The target was a phosphoesterase from Bacillota, possibly a single domain of it.

Target sequence: MKVLVISDSHGAVFESHINEIKTHGDYDILIHCGDKYNDAQKFADKLNINTVYQVPGNCDYNVIEKGIIFKEIMGRNVLITHGHIHNVKYNLDALKKFAEENNADVVLFGHTHDQLTEYMDKTLFFNPGSTIFPRKGNGSYGILEFTDNDIKCSVMTLEN

Starting minibinder: QMSPEMREVARSYAREKIERIRELAQQLASAGGGPSPERERIARELREELDDMEDFLDYMARNQ

In silico complex, binder last:
């Protein structure tokens, strides 16, 4: 199961970015970690993705949808949140504790505009970075490939 | 050199951050004079938004 993970796109759904993302084939699921909530459907429409999971970020000022959601993907409990609720720009302690209390296998988040791929104990923490305003380097997005045996994580660089 | 498309996204991002900073400053002014968990949370969020703006300025400098 191939999962596209995007965050902190801030209203920018550029055709050049869509074309780059398409080079990796088709995707089964789009997960958008917020800023901006409504970008998720725009990406999904242009990429022909029918399953979309999304949360609001701190810049989604009138979005009343849940800021924390859990989805089961290939037998894994996937926690999806923007990260601002757990103060992830300060550190990951609160998010890590919340993930442990809820038996998350995977934590997908954003907010920092900074890429992260790290196992903390048995839990995968993944931040795809920002497609448009990276903290360093180029814009980025994530590809997670779930199999029965493992999760292959890739952070992909956008040229523009 | 920044494309017109990218320039407009950058402008919109900056405007949103400034507007949020104004909102937080107003909330802080309305929260009363003494220390409280609410005032501390507002101050922390304000610092985070200012840090975002500094990161954005670094991004702009790095991208001509």
């Amino acid at each position: 199961m191939k999962v596209l993970v995007i965050s902190d796109s801030h209203g920018a759904v550029f055709e050049s970015h869509i074309n780059e993302i398409k080079t990796h084939g088709d995707y089964d699921i789009l997960i958008h970690c917020g800023d901006k909530y409504n970008d998720a459907q725009k990406f999904a429409d242009k990429l022909n993705i029918n399953t979309v999971y999304q949360v609001p970020g701190n810049c989604d000022y009138n979005v009343i949808e849940k800021g924390i959601i859990f989805k089961e993907i290939m037998g894994r409990n996937v926690l999806i949140t923007h990260g601002h609720i757990h103060n992830v720009k300060y550190n990951l302690d609160a998010l890590k504790k919340f993930a442990e209390e809820n038996n998350a296998d995977v934590v997908l988040f954003g907010h920092t505009h900074d890429q992260l791929t790290e196992y903390m104990d048995k839990t995968l923490f993944f931040n795809p970075g920002s497609t448009i305003f990276p903290r360093k380097g180029n814009g980025s997005y994530g590809i997670l490939e779930f199999t029965d045996n493992d999760i292959k994580c890739s952070v992909m660089t956008l040229e523009n | 050199q920044m494309s017109p498309e990218m320039r407009e996204v950058a402008r919109s991002y900056a405007r949103e951050k400034i507007e949020r900073i104004r909102e937080l400053a107003q909330q802080l002014a309305s929260a009363g004079g003494g220390p409280s968990p609410e005032r501390e949370r507002i101050a922390r969020e304000l610092r985070e938004e200012l840090d975002d703006m500094e990161d954005f300025l670094d991004y702009m400098a790095r991208n001509q």

All structures and outcomes here were computed, and none was confirmed by experiment.

## Mutant 1: positions 13 and 48

Changing the binder's Y to L at position 13 and E to Q at position 48 left predicted binding about level, so the starting design remained the parent. On the first helix, L13 lay against the target's H10 and F133 just as tyrosine had. On the second, Q48 turned a glancing contact into a hydrogen bond with the target's H84 backbone, without a net benefit.

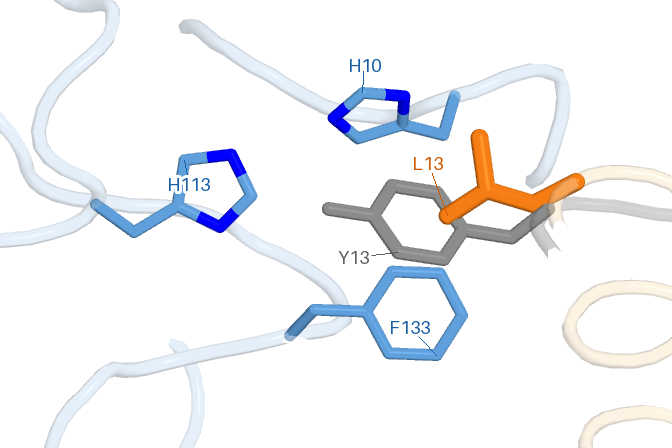
Y to L at position 13 near H10, H113 and F133, with the old side chain gray, the new one orange and target residues blue. These views use one predicted model apiece and draw its polar contacts as dashes; the discussion ignores those that don't recur across predictions.

## Mutant 2: positions 5, 56 and 59

E to W at position 5, F to Y at position 56 and Y to E at position 59 brought a large predicted loss. In the parent, E5 rested on the target's F14, F56 on its F133, and Y59 on its F133 and P134. A charge would plausibly suit that nonpolar patch poorly, but the mutant could not be placed reliably enough to tell.

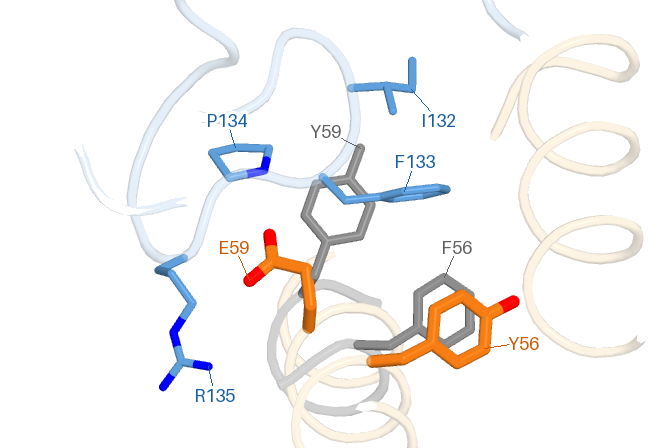
Y to E at position 59 and F to Y at position 56, with target I132, F133, P134 and R135.

## Mutant 3: positions 6, 10 and 55

With M to F at position 6, A to V at position 10 and D to P at position 55, the design ranked worse. F6 and V10 kept their predecessors' hydrophobic partners, and P55 settled against the target's H113 and R135. However, the binder's Y59 lost its hydrogen bond to the target's I132 backbone. Proline lacks a backbone NH and may have distorted the second helix.

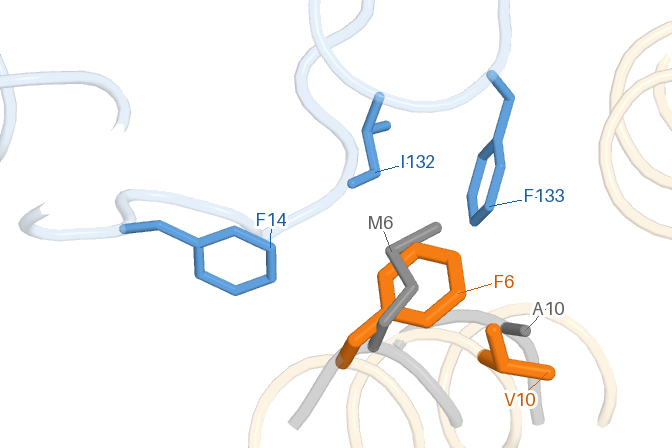
M to F at position 6 and A to V at position 10, with target F14, I132 and F133.

## Mutant 4: positions 5, 16 and 62

The parent was retained after E to I at position 5, E to D at position 16 and R to V at position 62 made little predicted difference. I5 still touched the target's F14. The shorter D16 lost the salt bridge to the target's K36, and V62 gave up a hydrogen bond to its P134 backbone. New bonds from the binder's E48 and E49 may have compensated.

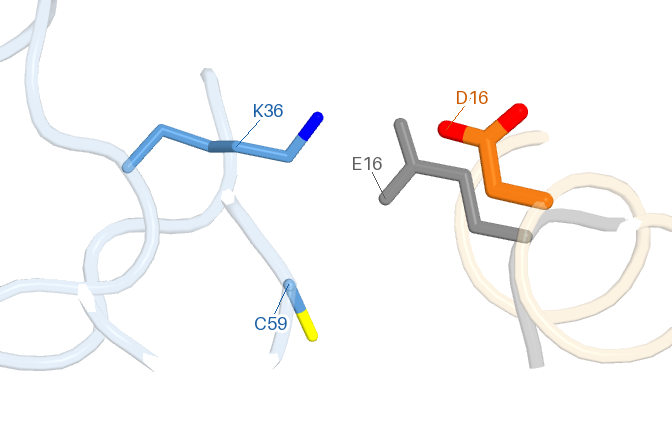
E to D at position 16, with target K36 and C59.

## Mutant 5: positions 30, 35 and 61

This mutant carried S to A at position 30, P to H at position 35 and A to E at position 61. It ranked alongside the parent and was set aside. None of these positions had a lasting contact with the target before or after, which probably explains the indifference.

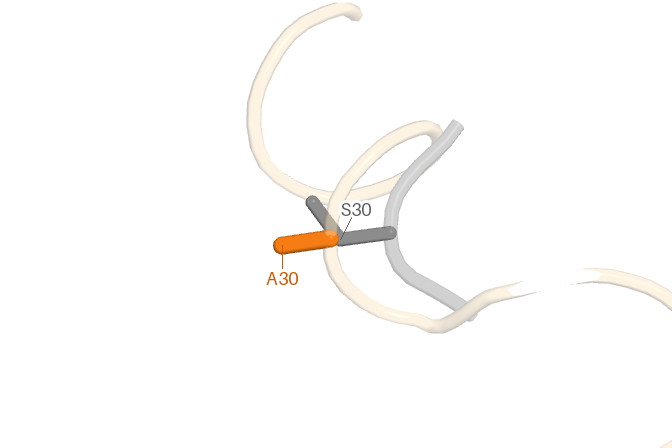
S to A at position 30, with no target residue near enough to draw.

## Mutant 6: positions 6 and 48

Predicted binding was stronger with M to Y at position 6 and E to N at position 48, and this became the parent. Y6 kept methionine's contacts with the target's F14 and I132, left F133, and added hydrogen bonds to H17 and the N160 backbone. N48, like the glutamate, only grazed the target. Tyrosine's pairing of a ring with a hydroxyl seemed the likelier cause, though it was not tested alone.

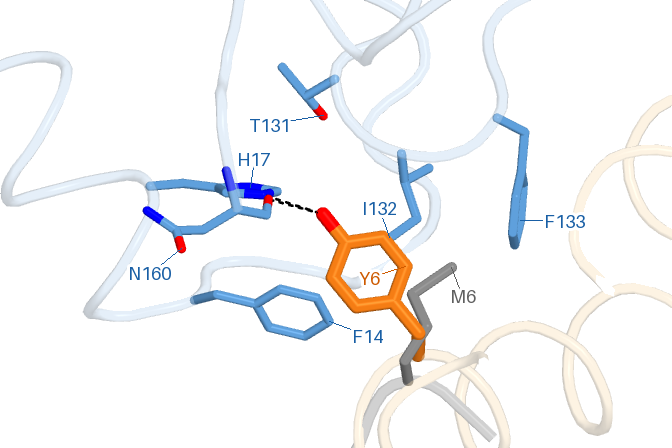
M to Y at position 6, with target F14, H17, T131, I132, F133 and N160.

## Mutant 7: positions 16 and 62

Substituting E to G at position 16 and R to M at position 62 gave a predicted loss. The salt bridge to the target's K36 disappeared, as did hydrogen bonds to its P134 and R135 backbone. Mutant 4 had tolerated similar losses, so the difference may have lain in glycine loosening the helix, or in the binder's Y6 and E49 each losing a hydrogen bond.

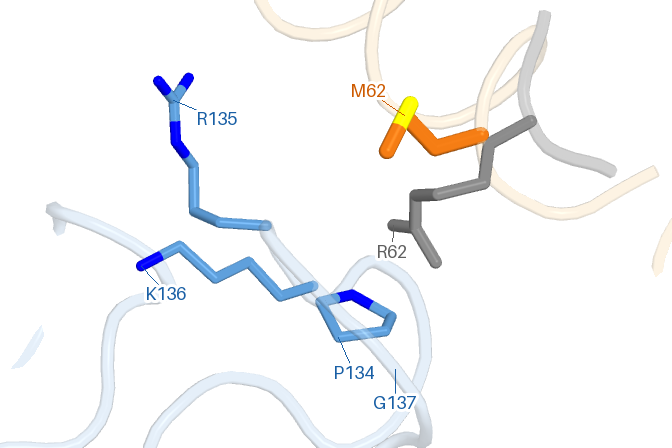
R to M at position 62, with target P134, R135, K136 and G137.

## Mutant 8: positions 5, 20 and 49

E to M at position 5, R to L at position 20 and E to A at position 49 ranked worse than the parent. M5 stayed on the target's F14, but L20 only brushed the Y61 ring on which arginine had rested, and A49 could not hydrogen bond to the target's N58. Shortening the side chains facing this loop was the more likely cost.

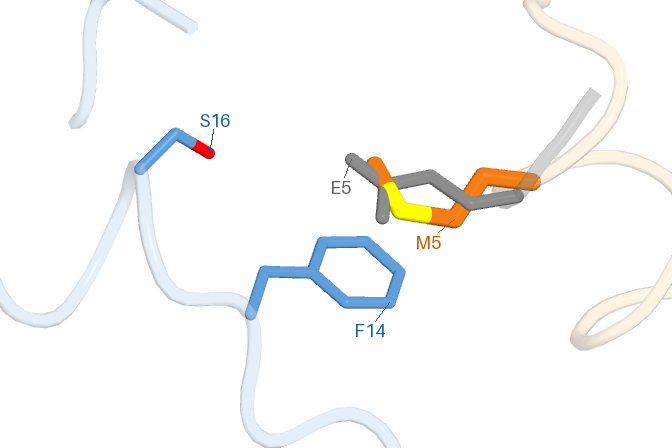
E to M at position 5, with target F14 and S16.

## Mutant 9: positions 44 and 52

The mutant with R to F at position 44 and D to S at position 52 was expected to be a much weaker binder. F44 found the target's Y90, where arginine had merely skimmed N87. D52 had held the target's N58 by a hydrogen bond and K89 by a salt bridge, and serine kept neither, which suggested that position 52 was the problem.

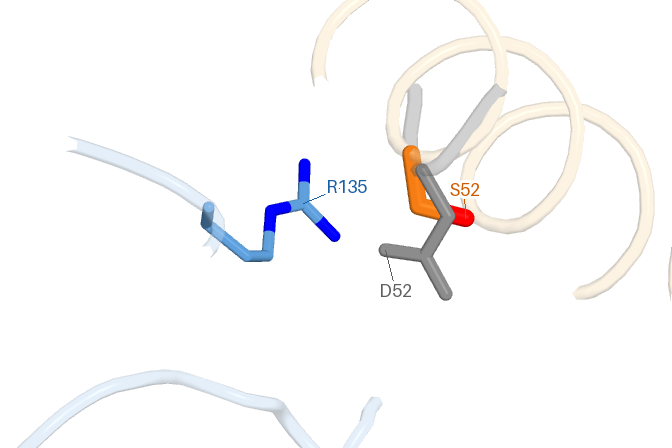
D to S at position 52 with target R135, the old binder overlaid on the new pose.

## Mutant 10: positions 6, 10 and 52

Y to M at position 6, A to L at position 10 and D to Q at position 52 weakened predicted binding. Methionine gave up tyrosine's hydrogen bonds to the target's H17 and N160, while L10 remained on its F133. Q52 hydrogen bonded to the target's N58 and H111 but could not pair charges with K89. Either polar loss could have contributed.

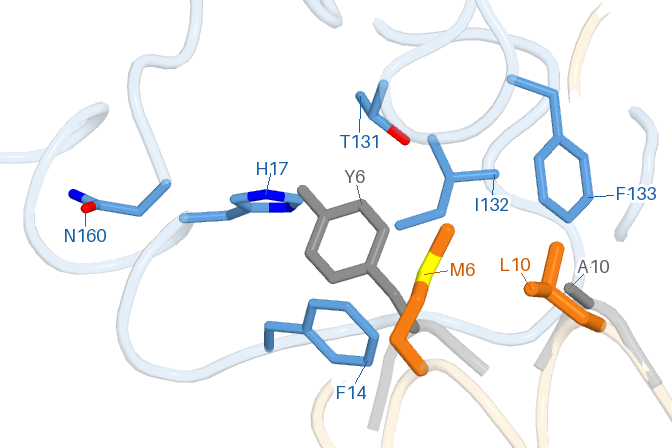
Y to M at position 6 and A to L at position 10, with target F14, H17, T131, I132, F133 and N160.

## Mutant 11: positions 12, 44 and 56

A predicted gain followed S to R at position 12, R to F at position 44 and F to L at position 56, and all were carried forward. Position 12 stayed clear of the target, and L56 took over the contact with its F133. F44 now lay on the target's I85, a plausible hydrophobic match. Its presence here also pointed further toward S52 as the trouble in mutant 9.

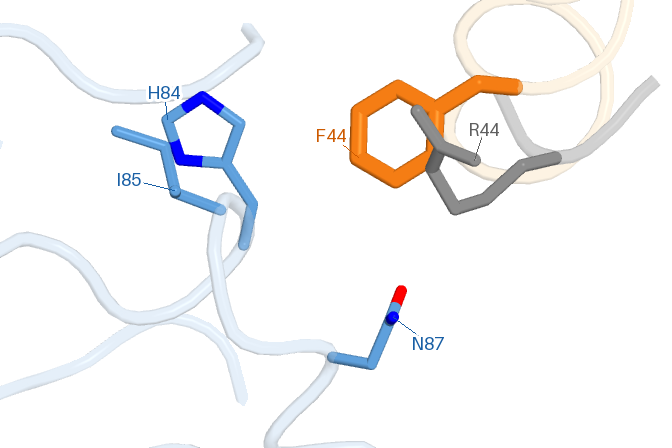
R to F at position 44, with target H84, I85 and N87.

## Mutant 12: positions 13 and 52

Next came Y to H at position 13 and D to S at position 52, which ranked worse. H13 preserved the contacts with the target's H10 and F133, though with a smaller, more polar ring. S52 managed a hydrogen bond to the target's K89, but the salt bridge and the link to N58 were gone.

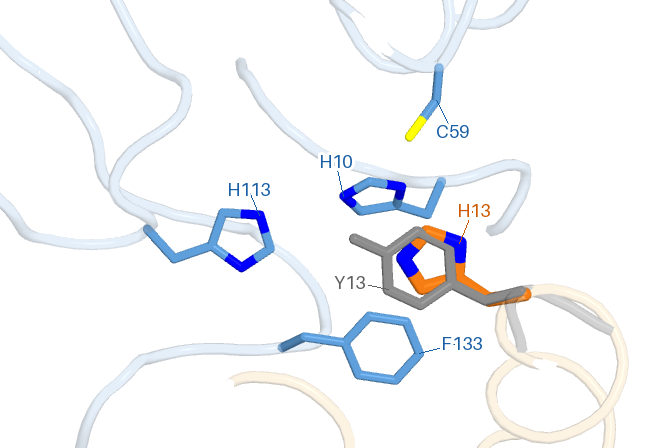
Y to H at position 13, with target H10, C59, H113 and F133.

## Mutant 13: positions 13, 47 and 52

Predicted binding was far weaker with Y to M at position 13, R to T at position 47 and D to H at position 52. M13 kept tyrosine's partners, and H52 hydrogen bonded to the target's N58 and K89 without the salt bridge. The target's Y90 lost both the packing from position 47 and a hydrogen bond from the binder's D51. These losses may have compounded.

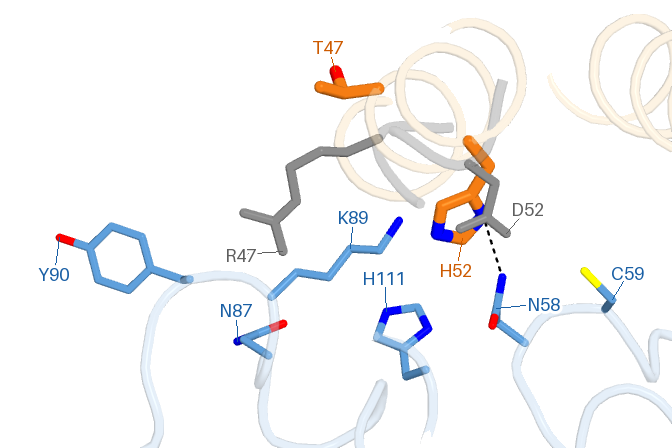
D to H at position 52 and R to T at position 47, with target N58, C59, N87, K89, Y90 and H111.

## Mutant 14: positions 5, 55 and 59

E to R at position 5, D to K at position 55 and Y to M at position 59 ranked far worse. R5 still rested on the target's F14. D55 had formed salt bridges with the target's K89 and R135, whereas lysine put a positive charge beside R135, probably repelling it. M59 also kept only the target's F133, losing P134 and the bond to I132.

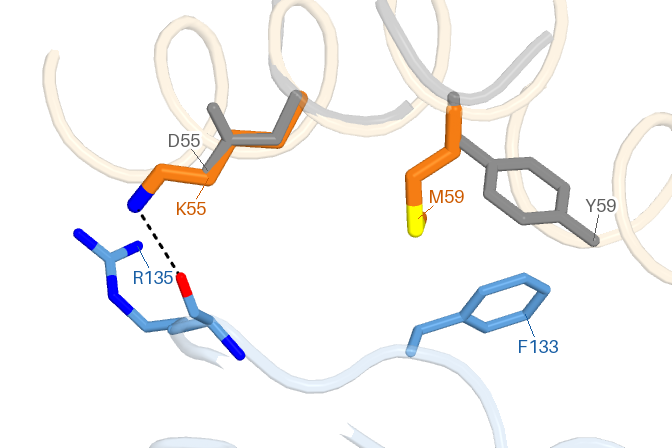
Y to M at position 59 and D to K at position 55 with target F133 and R135, the old binder overlaid on the new pose.

## Mutant 15: positions 48, 51 and 52

No clear predicted change came from N to L at position 48, D to E at position 51 and D to G at position 52, so the parent stood. The aspartates' bonds to the target's Y90, N58 and K89 vanished. Perhaps this was offset by L48 settling on the target's H84 and by the removal of an acid near its D35. D52 was evidently replaceable in some settings.

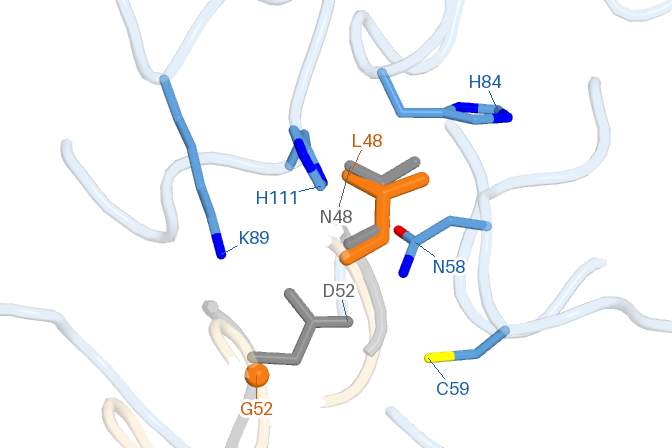
D to G at position 52 and N to L at position 48, with target N58, C59, H84, K89 and H111.

## Mutant 16: positions 47, 48 and 59

R to D at position 47, N to M at position 48 and Y to F at position 59 ranked about the same and were not kept. Contact with the target's Y90 was lost at position 47, while M48 gained packing on its N58, H84 and H111. F59 held the target's F133 and P134 without bonding to I132, suggesting that the ring mattered more than the hydroxyl.

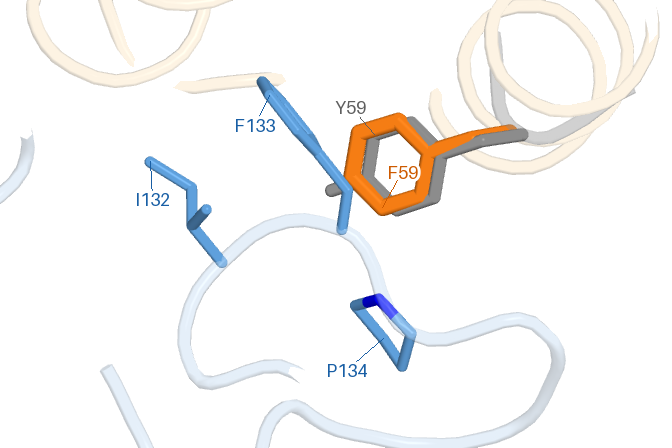
Y to F at position 59, with target I132, F133 and P134.

## Mutant 17: positions 5, 17 and 54

With E to R at position 5, K to D at position 17 and E to A at position 54, the design was expected to be a stronger binder and became the parent. R5 kept the target's F14 and added a hydrogen bond to its S16. Position 17 remained marginal and position 54 out of contact, while the binder's Y13 gained the target's C59. Since R5 had also appeared in mutant 14, it could not safely be credited alone.

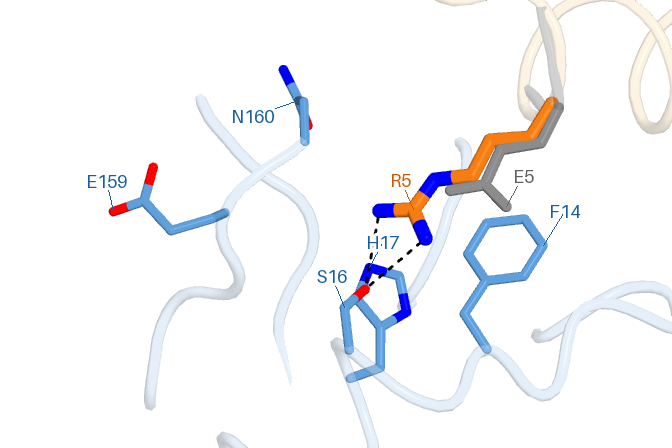
E to R at position 5, with target F14, S16, H17, E159 and N160.

## Mutant 18: positions 9 and 51

V to Q at position 9 and D to N at position 51 produced a predicted loss. Valine had nestled among the target's A12, F14, I132 and F133. Glutamine bonded to the target's H10 backbone but lost F14, and brought a polar group into a greasy site. N51 also let go of the target's Y90, so the blame could not be divided.

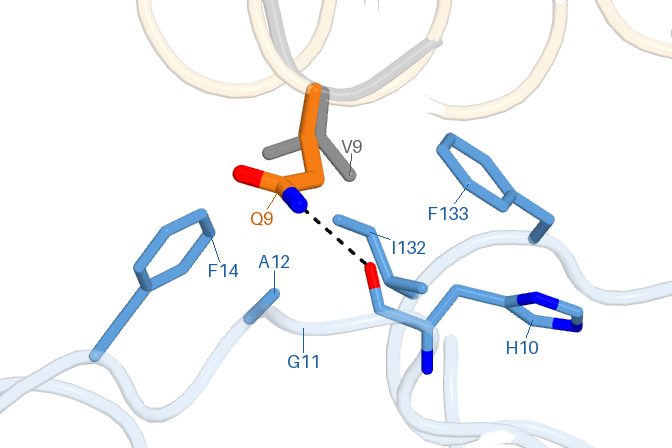
V to Q at position 9, with target H10, G11, A12, F14, I132 and F133.

## The resulting design

Mutant 17 was the best overall. It combined the substitutions of mutants 6, 11 and 17, ranked far better than the start and had a confidently predicted interface.

Final sequence: QMSPRYREVARRYAREDIERIRELAQQLASAGGGPSPERERIAFELRNELDDMADLLDYMARNQ

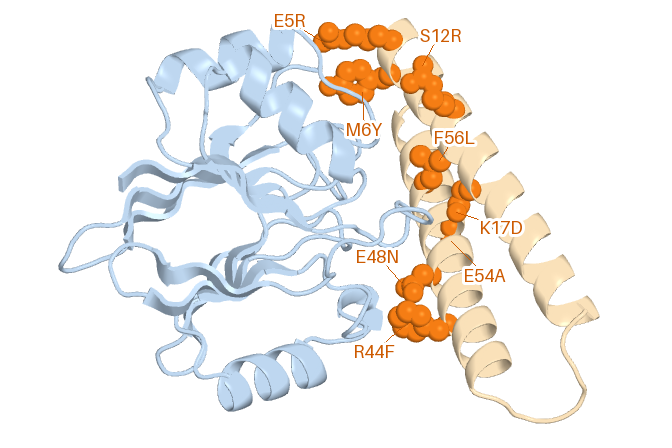
The final complex, with the target pale blue, the binder pale orange and side chains differing from the start as orange spheres.

The predictions favored hydrophobic cover over the target's F14, I132 and F133, supplied by the binder's Y6, V9, A10, Y13 and L56, plus an aromatic ring at position 59 on F133 and P134. Tyrosine seemed to suit position 6 because it also reached the target's H17. The best design added arginine at position 5 beside the target's S16 and phenylalanine at position 44 on its H84 and I85.

Around that core, the models favored acids at binder positions 52 and 55 facing the target's K89 and R135, although one mutant tolerated glycine at 52. Long side chains at positions 20 and 49 appeared useful against the target's N58 and Y61, while position 48 was permissive. The things to avoid, each inferred from combined substitutions, were lysine or proline at 55, a nonaromatic residue at 59, a polar residue at 9, glycine at 16, and serine, glutamine or histidine at 52.